An arginine flanked by aromatic side chains is the landmark of this site on a Sel1 repeat family protein from Legionella antarctica. The site also takes in a helix that mixes lysines with hydrophobic residues, a short strand and an acidic loop. The design is an 86-residue minibinder.

Target sequence: MPCWEQPKKQALRSKELQKLEKTDQSDRANYFKLSEKGKIKIALADLKRRQRVGEIFGEGCFKTAADFRAAALIYQHGEIPDHFYQAFVWANRAVQLGDKNQKQMAALAIDRYLVSIGHKQLFSSQAKIIPNKNGCFCMQQSEKRVPGHFIKEYGALSVKERYALYKKSFNQDKNCTLKECSEELKPTPRGTIPGFW

Starting design: MKFTKEEKRIIFLKFLDKGFKKLIEKYKNSGISAEEFKDEIISFLKSAKDLFHFALDDPDGDEVLKLLLKNGGSSFFFLINNDIPI

The two are predicted to dock like this:
Amino acid sequence: MPCWEQPKKQALRSKELQKLEKTDQSDRANYFKLSEKGKIKIALADLKRRQRVGEIFGEGCFKTAADFRAAALIYQHGEIPDHFYQAFVWANRAVQLGDKNQKQMAALAIDRYLVSIGHKQLFSSQAKIIPNKNGCFCMQQSEKRVPGHFIKEYGALSVKERYALYKKSFNQDKNCTLKECSEELKPTPRGTIPGFW
Amino acid sequence: MKFTKEEKRIIFLKFLDKGFKKLIEKYKNSGISAEEFKDEIISFLKSAKDLFHFALDDPDGDEVLKLLLKNGGSSFFFLINNDIPI
């Protein structure tokens, strides 16, 4: 009997998804202060959360915007492009179900997908820590001709705002400056993301 | 599952091989400088050392070895990609 025919089971799975979402976020509260051992342990926990989200999805238990939001958050912390694209899909389902704040998650997830396959991002959300530069980071290359109304519709931060947000999260040398990463990314022309861009 | 010394060596060598291939591809095709490439290699080796010590010494180390074996060495590359995880 599928999960959508079992309201008590579905409700328990929804609560479980919210718990997974909460632990995902609490693990990251002080991420950049963690040792490498601590970061490896979070990676192991992320894997277990992704596996459990996948099992719950396979049961047919996703119903509410909150269910899709939790799943999207956990998958955008994945390791391969397919995880990031899946997060983008689930964030959009949360939007369709009424959680318009998940437009920001969709933008972040599709950017993570694009840069993971070597393409320029659309919403200036992705950055990399520069090795051996005291915690400095660079913003990955973005498409320059993304219409302003499209960026605004998805609630995306400007590159300067995104840099400032990430700067608060890092123990960064005060001499670090906003820079674009040297890694050249392939263009992302319209039509690259079916039904979206 | 318990891994033999030789199995662990093979797992680590595959991780190193895959990481070097990724960095060489990045240097070859993405326009980073030789100095940037050098810094990324050094950073990768430092991260790999920490990962291998974890895999050998930590109570959760066997789970790391299983993931490295299962995924062909793709897991844990966030340590060498320097991505911002938020």

The arginine is target Arg112, and at the start it hydrogen bonds to the backbone of binder Ile84. The binder's second and third helices cover the target helix running through Ile40, Leu44 and Leu47, while its first loop meets target Glu183 and Glu184. All structures and outcomes here are computed predictions, and experiments could show something different.

## Trial 1: D83H

The D83H variant's engagement with the target likely intensifies. Asp83, in the binder's tail, only grazes target Ala127 and Lys128, whereas histidine rests against Lys128. Nearby, binder Leu79 gains a contact with target Lys39, and binder Phe78 leaves target Ala43. The ring may offer the lysine's long side chain a better packing surface. D83H joins the running best.

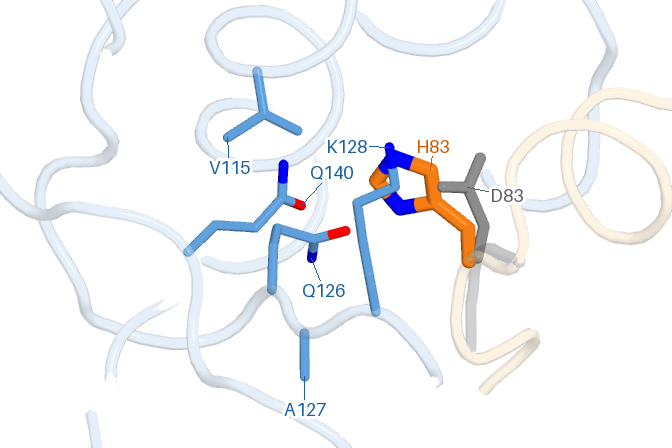
D83H beside target Ala127, Lys128 and Gln140, with the old side chain gray, the new one orange and target residues blue. The close-ups each come from a single predicted structure, whose polar contacts are dashed; the description keeps to bonds found in a majority of the models.

## Trial 2: F78N

Incorporating F78N is predicted to reduce affinity. Phe78, on the binder's fourth helix, lies against target His77 and Arg112. Asparagine loses both and merely brushes target Gly78, Glu79 and Phe84. Aromatic rings pair well with histidine and arginine, and a small amide is probably a poor substitute. The swap is dropped.

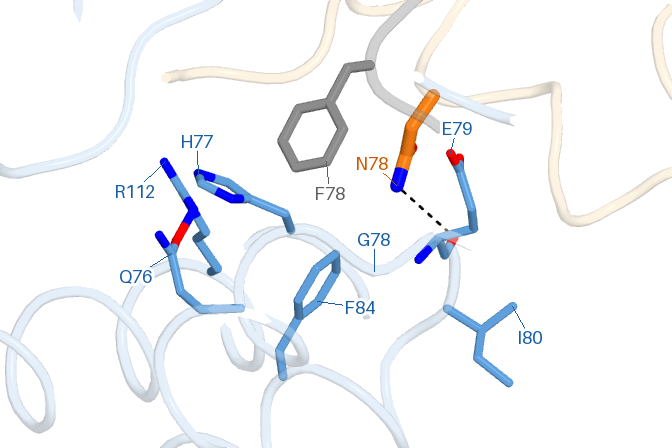
F78N with target His77, Gly78, Glu79, Phe84 and Arg112.

## Trial 3: L51F

Introduced into the running best, L51F produces a large loss in predicted binding. Either side chain at this second-helix position contacts target Ile40, but the surroundings change. Binder Phe54 loses target Leu44, and binder Phe76 loses both target Ala43 and a backbone hydrogen bond to target Glu79. The bulkier ring seems to displace its neighbours, at a cost that new contacts elsewhere do not repay. Leu51 stays.

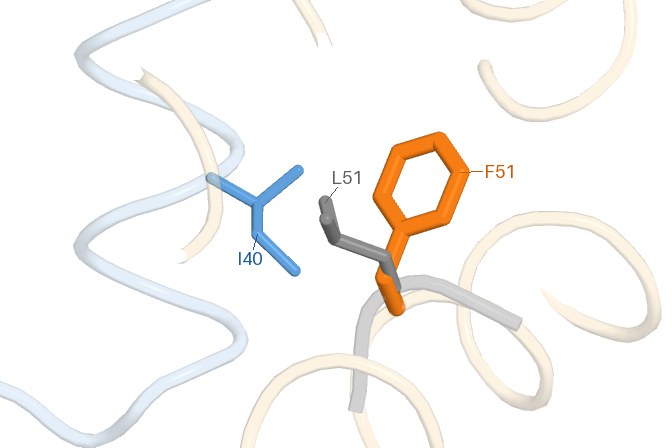
L51F next to target Ile40.

## Trial 4: F77N

For F77N, the predicted outcome is a loss of affinity. Phe77, on the binder's fourth helix, nestles among target Glu79, Phe84, Arg112 and Ser116. Asparagine keeps the backbone hydrogen bond to Glu79 and adds a bond to that residue's backbone, but gives up the packing. Binder His83 also loses target Lys128. Covering this patch appears to be worth more than the added bond, and Phe77 is kept.

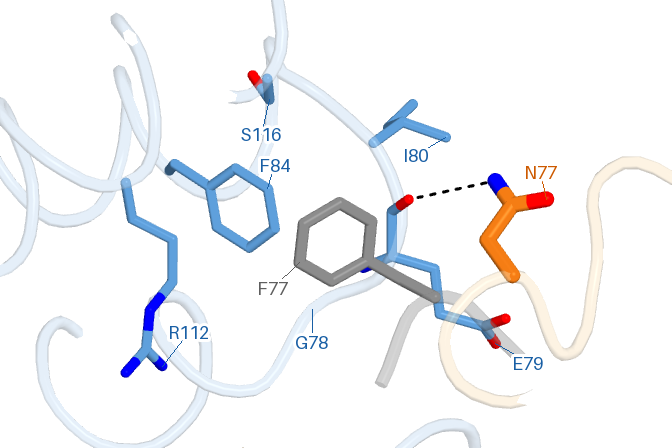
F77N among target Glu79, Phe84, Arg112 and Ser116.

## Trial 5: E36K

With the running best as the baseline, E36K sharply lowers computed affinity. Glu36 on the binder's second helix hydrogen bonds to target Ser182. Lysine touches the serine without bonding, and binder Ser30 loses its contact with target Glu183 and its backbone bond to Glu184. A positive charge might seem suited to this acidic loop, but the specific hydrogen bonds apparently matter more. The glutamate stays.

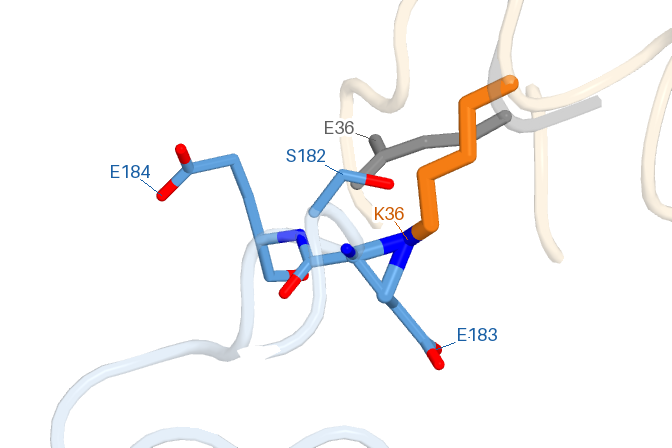
E36K near target Ser182, Glu183 and Glu184, with the old binder laid onto the new pose.

## Trial 6: F54H

The F54H variant's engagement with the target likely fades a great deal. From the binder's second helix, Phe54 spans target Lys37, Ile40, Lys41 and Leu44. Histidine keeps the others but no longer reaches Leu44. Being smaller and more polar, it is probably a poor match for a surface of aliphatic side chains and lysine stems. The swap is discarded.

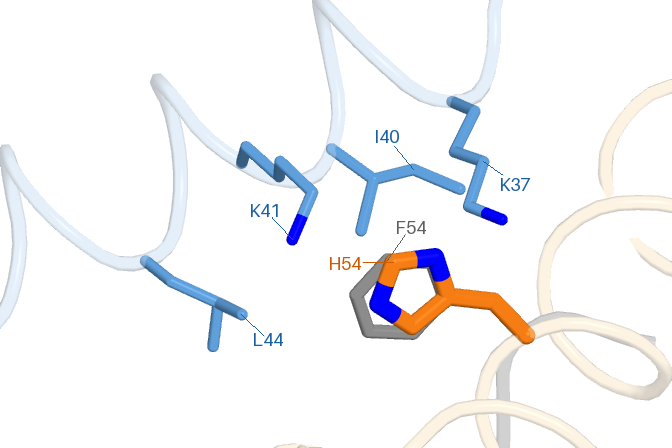
F54H facing target Lys37, Ile40, Lys41 and Leu44.

## Trial 7: F54Y

Incorporating F54Y is expected to reduce affinity greatly. Tyrosine cannot be placed reliably, so there are no new contacts to explain the result. Its hydroxyl may be hard to accommodate where phenylalanine meets the target helix. Taken with the histidine result, this suggests that the position prefers a wholly nonpolar ring. Binder Phe54 remains.

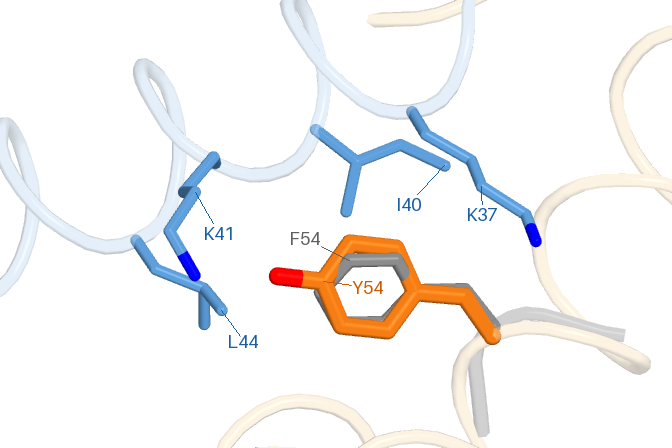
F54Y with target Lys37, Ile40, Lys41 and Leu44.

## Trial 8: L67M and N81T

Introduced together into the running best, L67M and N81T produce a gain in predicted binding. On the binder's third helix, Met67 touches target Leu47 and Glu79, just as leucine does. On the fourth, Thr81 gives up the backbone hydrogen bond between Asn81 and target Lys128 and only skims that residue. These contacts do not account for the gain, and neither swap can be credited alone. Both are carried forward with D83H.

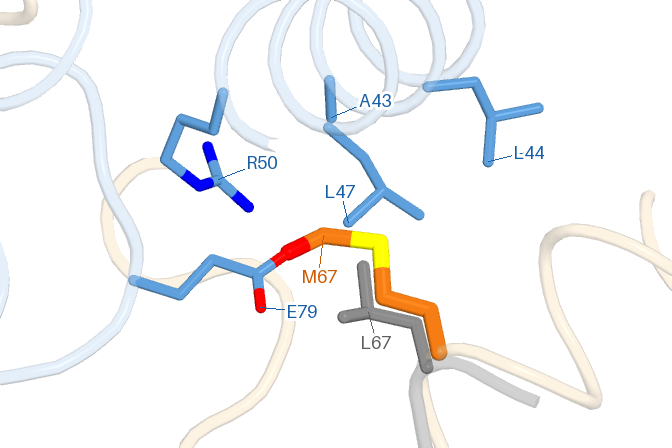
L67M near target Ala43, Leu44, Leu47, Arg50 and Glu79.

## Trial 9: F78N

For F78N on the updated running best, the predicted outcome is a large loss of affinity. The binder again gives up ring contacts with target His77 and Arg112, leaving only a faint touch on Gly78. This time binder Phe77 also loses target Ser116, which hints that the adjacent rings support each other. Phe78 is retained.

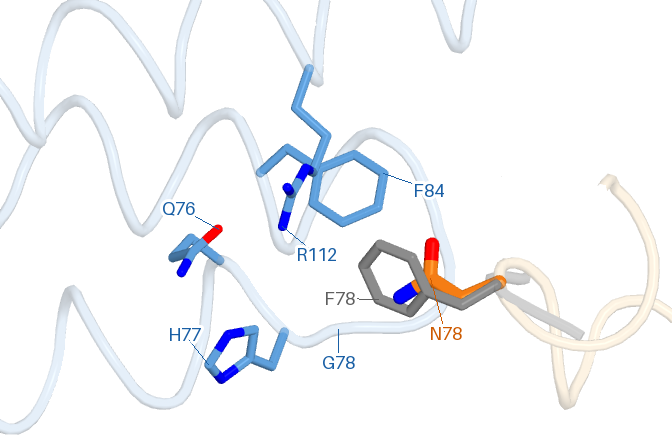
F78N beside target His77, Gly78 and Arg112.

## Trial 10: D50A

Against the running best, D50A keeps modelled affinity near baseline. Asp50 on the binder's second helix sits close to the like charge of target Glu36. Alanine removes that pairing while keeping the contact, but binder Asp58 loses its salt bridge to target Lys41. The effects may cancel, or both may be minor. The swap is not adopted.

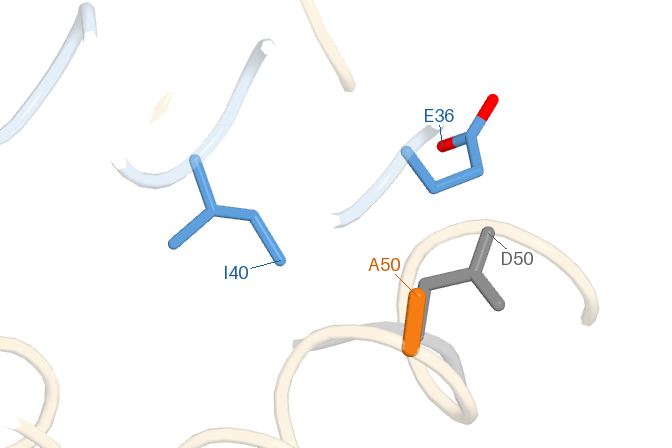
D50A beside target Glu36 and Ile40.

## Trial 11: N71D

The N71D variant's engagement with the target likely fades steeply. Asn71, on the binder's third helix, lightly touches target Glu79, while aspartate finds no lasting contact. Binder Met67 and Phe77 both lose Glu79, although binder Phe78 picks up that residue and target Phe84. Repulsion between the new carboxylate and the glutamate is a plausible cause. Asn71 stays.

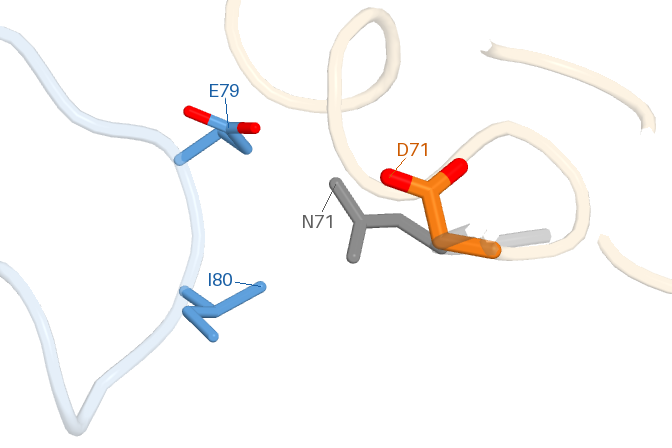
N71D near target Glu79 and Ile80.

## Trial 12: H83Y

Incorporating H83Y is predicted to cut affinity severely. In the running best, binder His83 now lies against target Lys128 and Gln140 and hydrogen bonds to the latter. Tyrosine leans on target Arg112 instead, and binder Phe77 loses target Glu79 and Phe84. The longer side chain probably cannot reproduce histidine's fit and bonding geometry. His83 is kept.

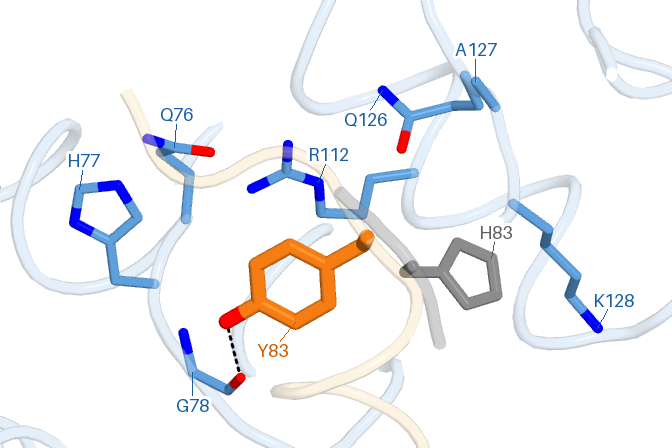
H83Y with target Arg112, Gln126, Ala127 and Lys128.

## Trial 13: F76E

Placed in the running best, F76E produces a large loss in computed binding. Phe76, in the loop before the binder's fourth helix, covers target Ala43. Glutamate leaves that spot and makes only glancing contact with target Glu79. Among other shifts, binder Phe54 loses target Leu44. Trading hydrophobic cover for a negative charge near another acid is the likely problem, and the swap is dropped.

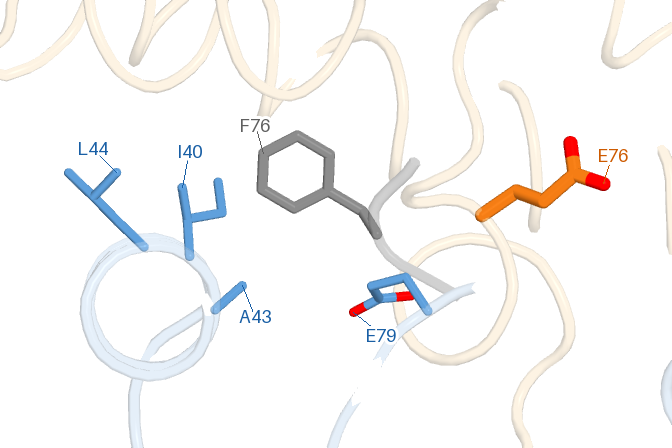
F76E among target Ile40, Ala43, Leu44 and Glu79.

## Trial 14: E63M

For E63M, the prediction is a large drop in affinity. Glu63 on the binder's third helix rests on target Leu44, as does methionine, so the local contact does not explain the result. Farther away, binder Phe77 loses target Glu79, Phe84 and Ser116, suggesting a change in how the binder sits. Glu63 remains.

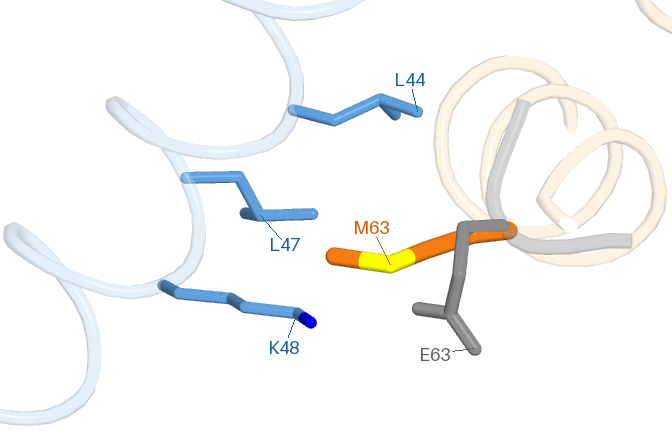
E63M beside target Leu44, Leu47 and Lys48.

## Trial 15: G31R and L51F

With the running best as the baseline, G31R plus L51F greatly lowers predicted affinity. Gly31, in the binder's first loop, has no stable partner, and arginine scarcely reaches target Ser182. Binder Ser30 loses its backbone bond to target Glu184, and binder Ile32 loses target Glu183. Phe51 keeps leucine's contact with target Ile40. Arginine may unsettle the loop, but L51F fares badly alone in trial 3, so the share due to G31R is unclear. Neither is kept.

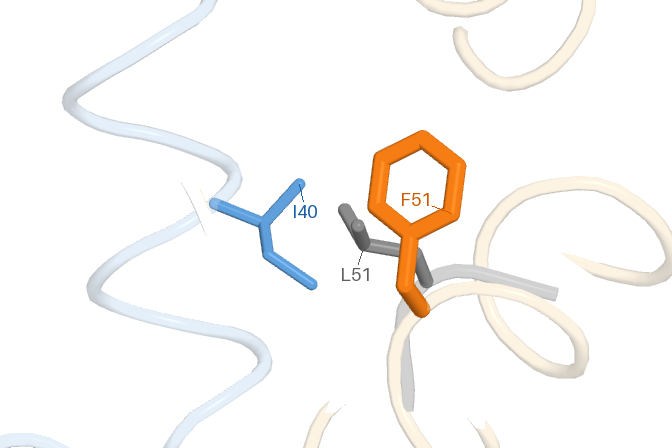
L51F alongside target Ile40.

## Trial 16: G31R and F78N

With G31R and F78N, engagement with the target likely weakens sharply. Binder Arg31 again only grazes target Ser182, and the backbone bond from binder Ser30 to target Glu184 again disappears, perhaps because the loop needs glycine's flexibility. Asn78 loses the ring's contacts with target His77 and Arg112, while binder Phe77 comes off target Glu79 and Phe84. F78N alone already gives a large predicted loss, so G31R cannot be judged separately. Both are discarded.

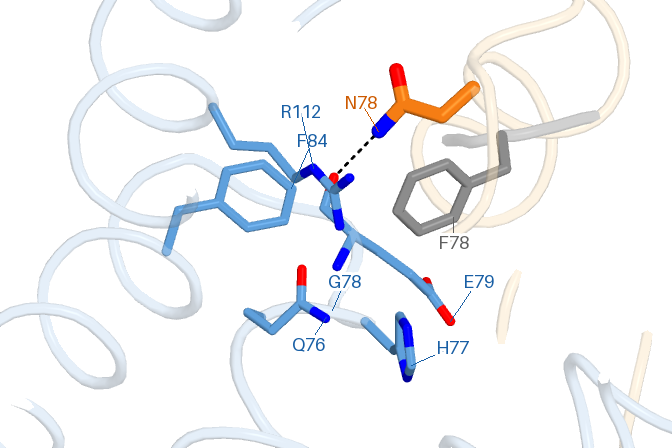
F78N near target His77, Glu79, Phe84 and Arg112.

## The final design

The overall best carries L67M, N81T and D83H. It is predicted to bind far better than the starting design, and its interface is modelled with confidence.

Final sequence: MKFTKEEKRIIFLKFLDKGFKKLIEKYKNSGISAEEFKDEIISFLKSAKDLFHFALDDPDGDEVLKMLLKNGGSSFFFLITNHIPI

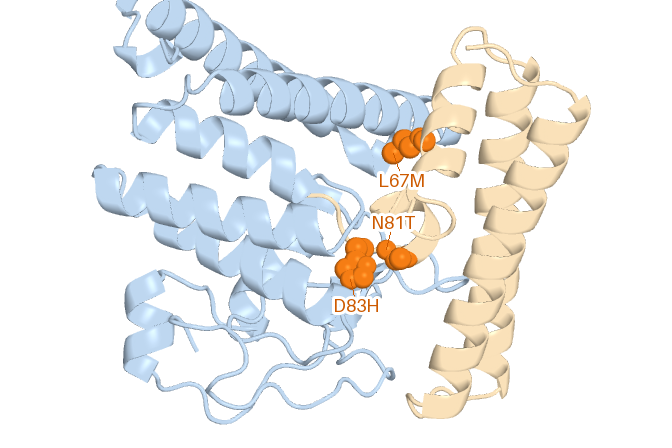
The whole final complex, with the target pale blue, the binder pale orange and the side chains changed by L67M, N81T and D83H as orange spheres.

## What the target wants

Along the target helix from Lys37 to Leu47, the predictions favor nonpolar side chains of closely matched size: binder Leu51, Phe54 and Phe76. Around target His77, Phe84 and Arg112, they favor the rings of binder Phe77 and Phe78. Binder Met67 and Thr81 are supported only as a pair.

The favored polar residues are binder His83, against target Lys128 and Gln140, and binder Glu36, bonded to target Ser182. Binder Glu63 is preferred to methionine, while position 50 tolerates alanine. The modelled interface also includes backbone hydrogen bonds from binder Ser30, Asn82 and Ile84 and salt bridges from binder Asp58 and Asp60, though no swap tests these positions.

On the binder, the predictions argue against extra bulk at 51, polar rings at 54, tyrosine at 83, lysine at 36, small amides at 77 or 78, and new negative charge at 71 or 76, close to target Glu79.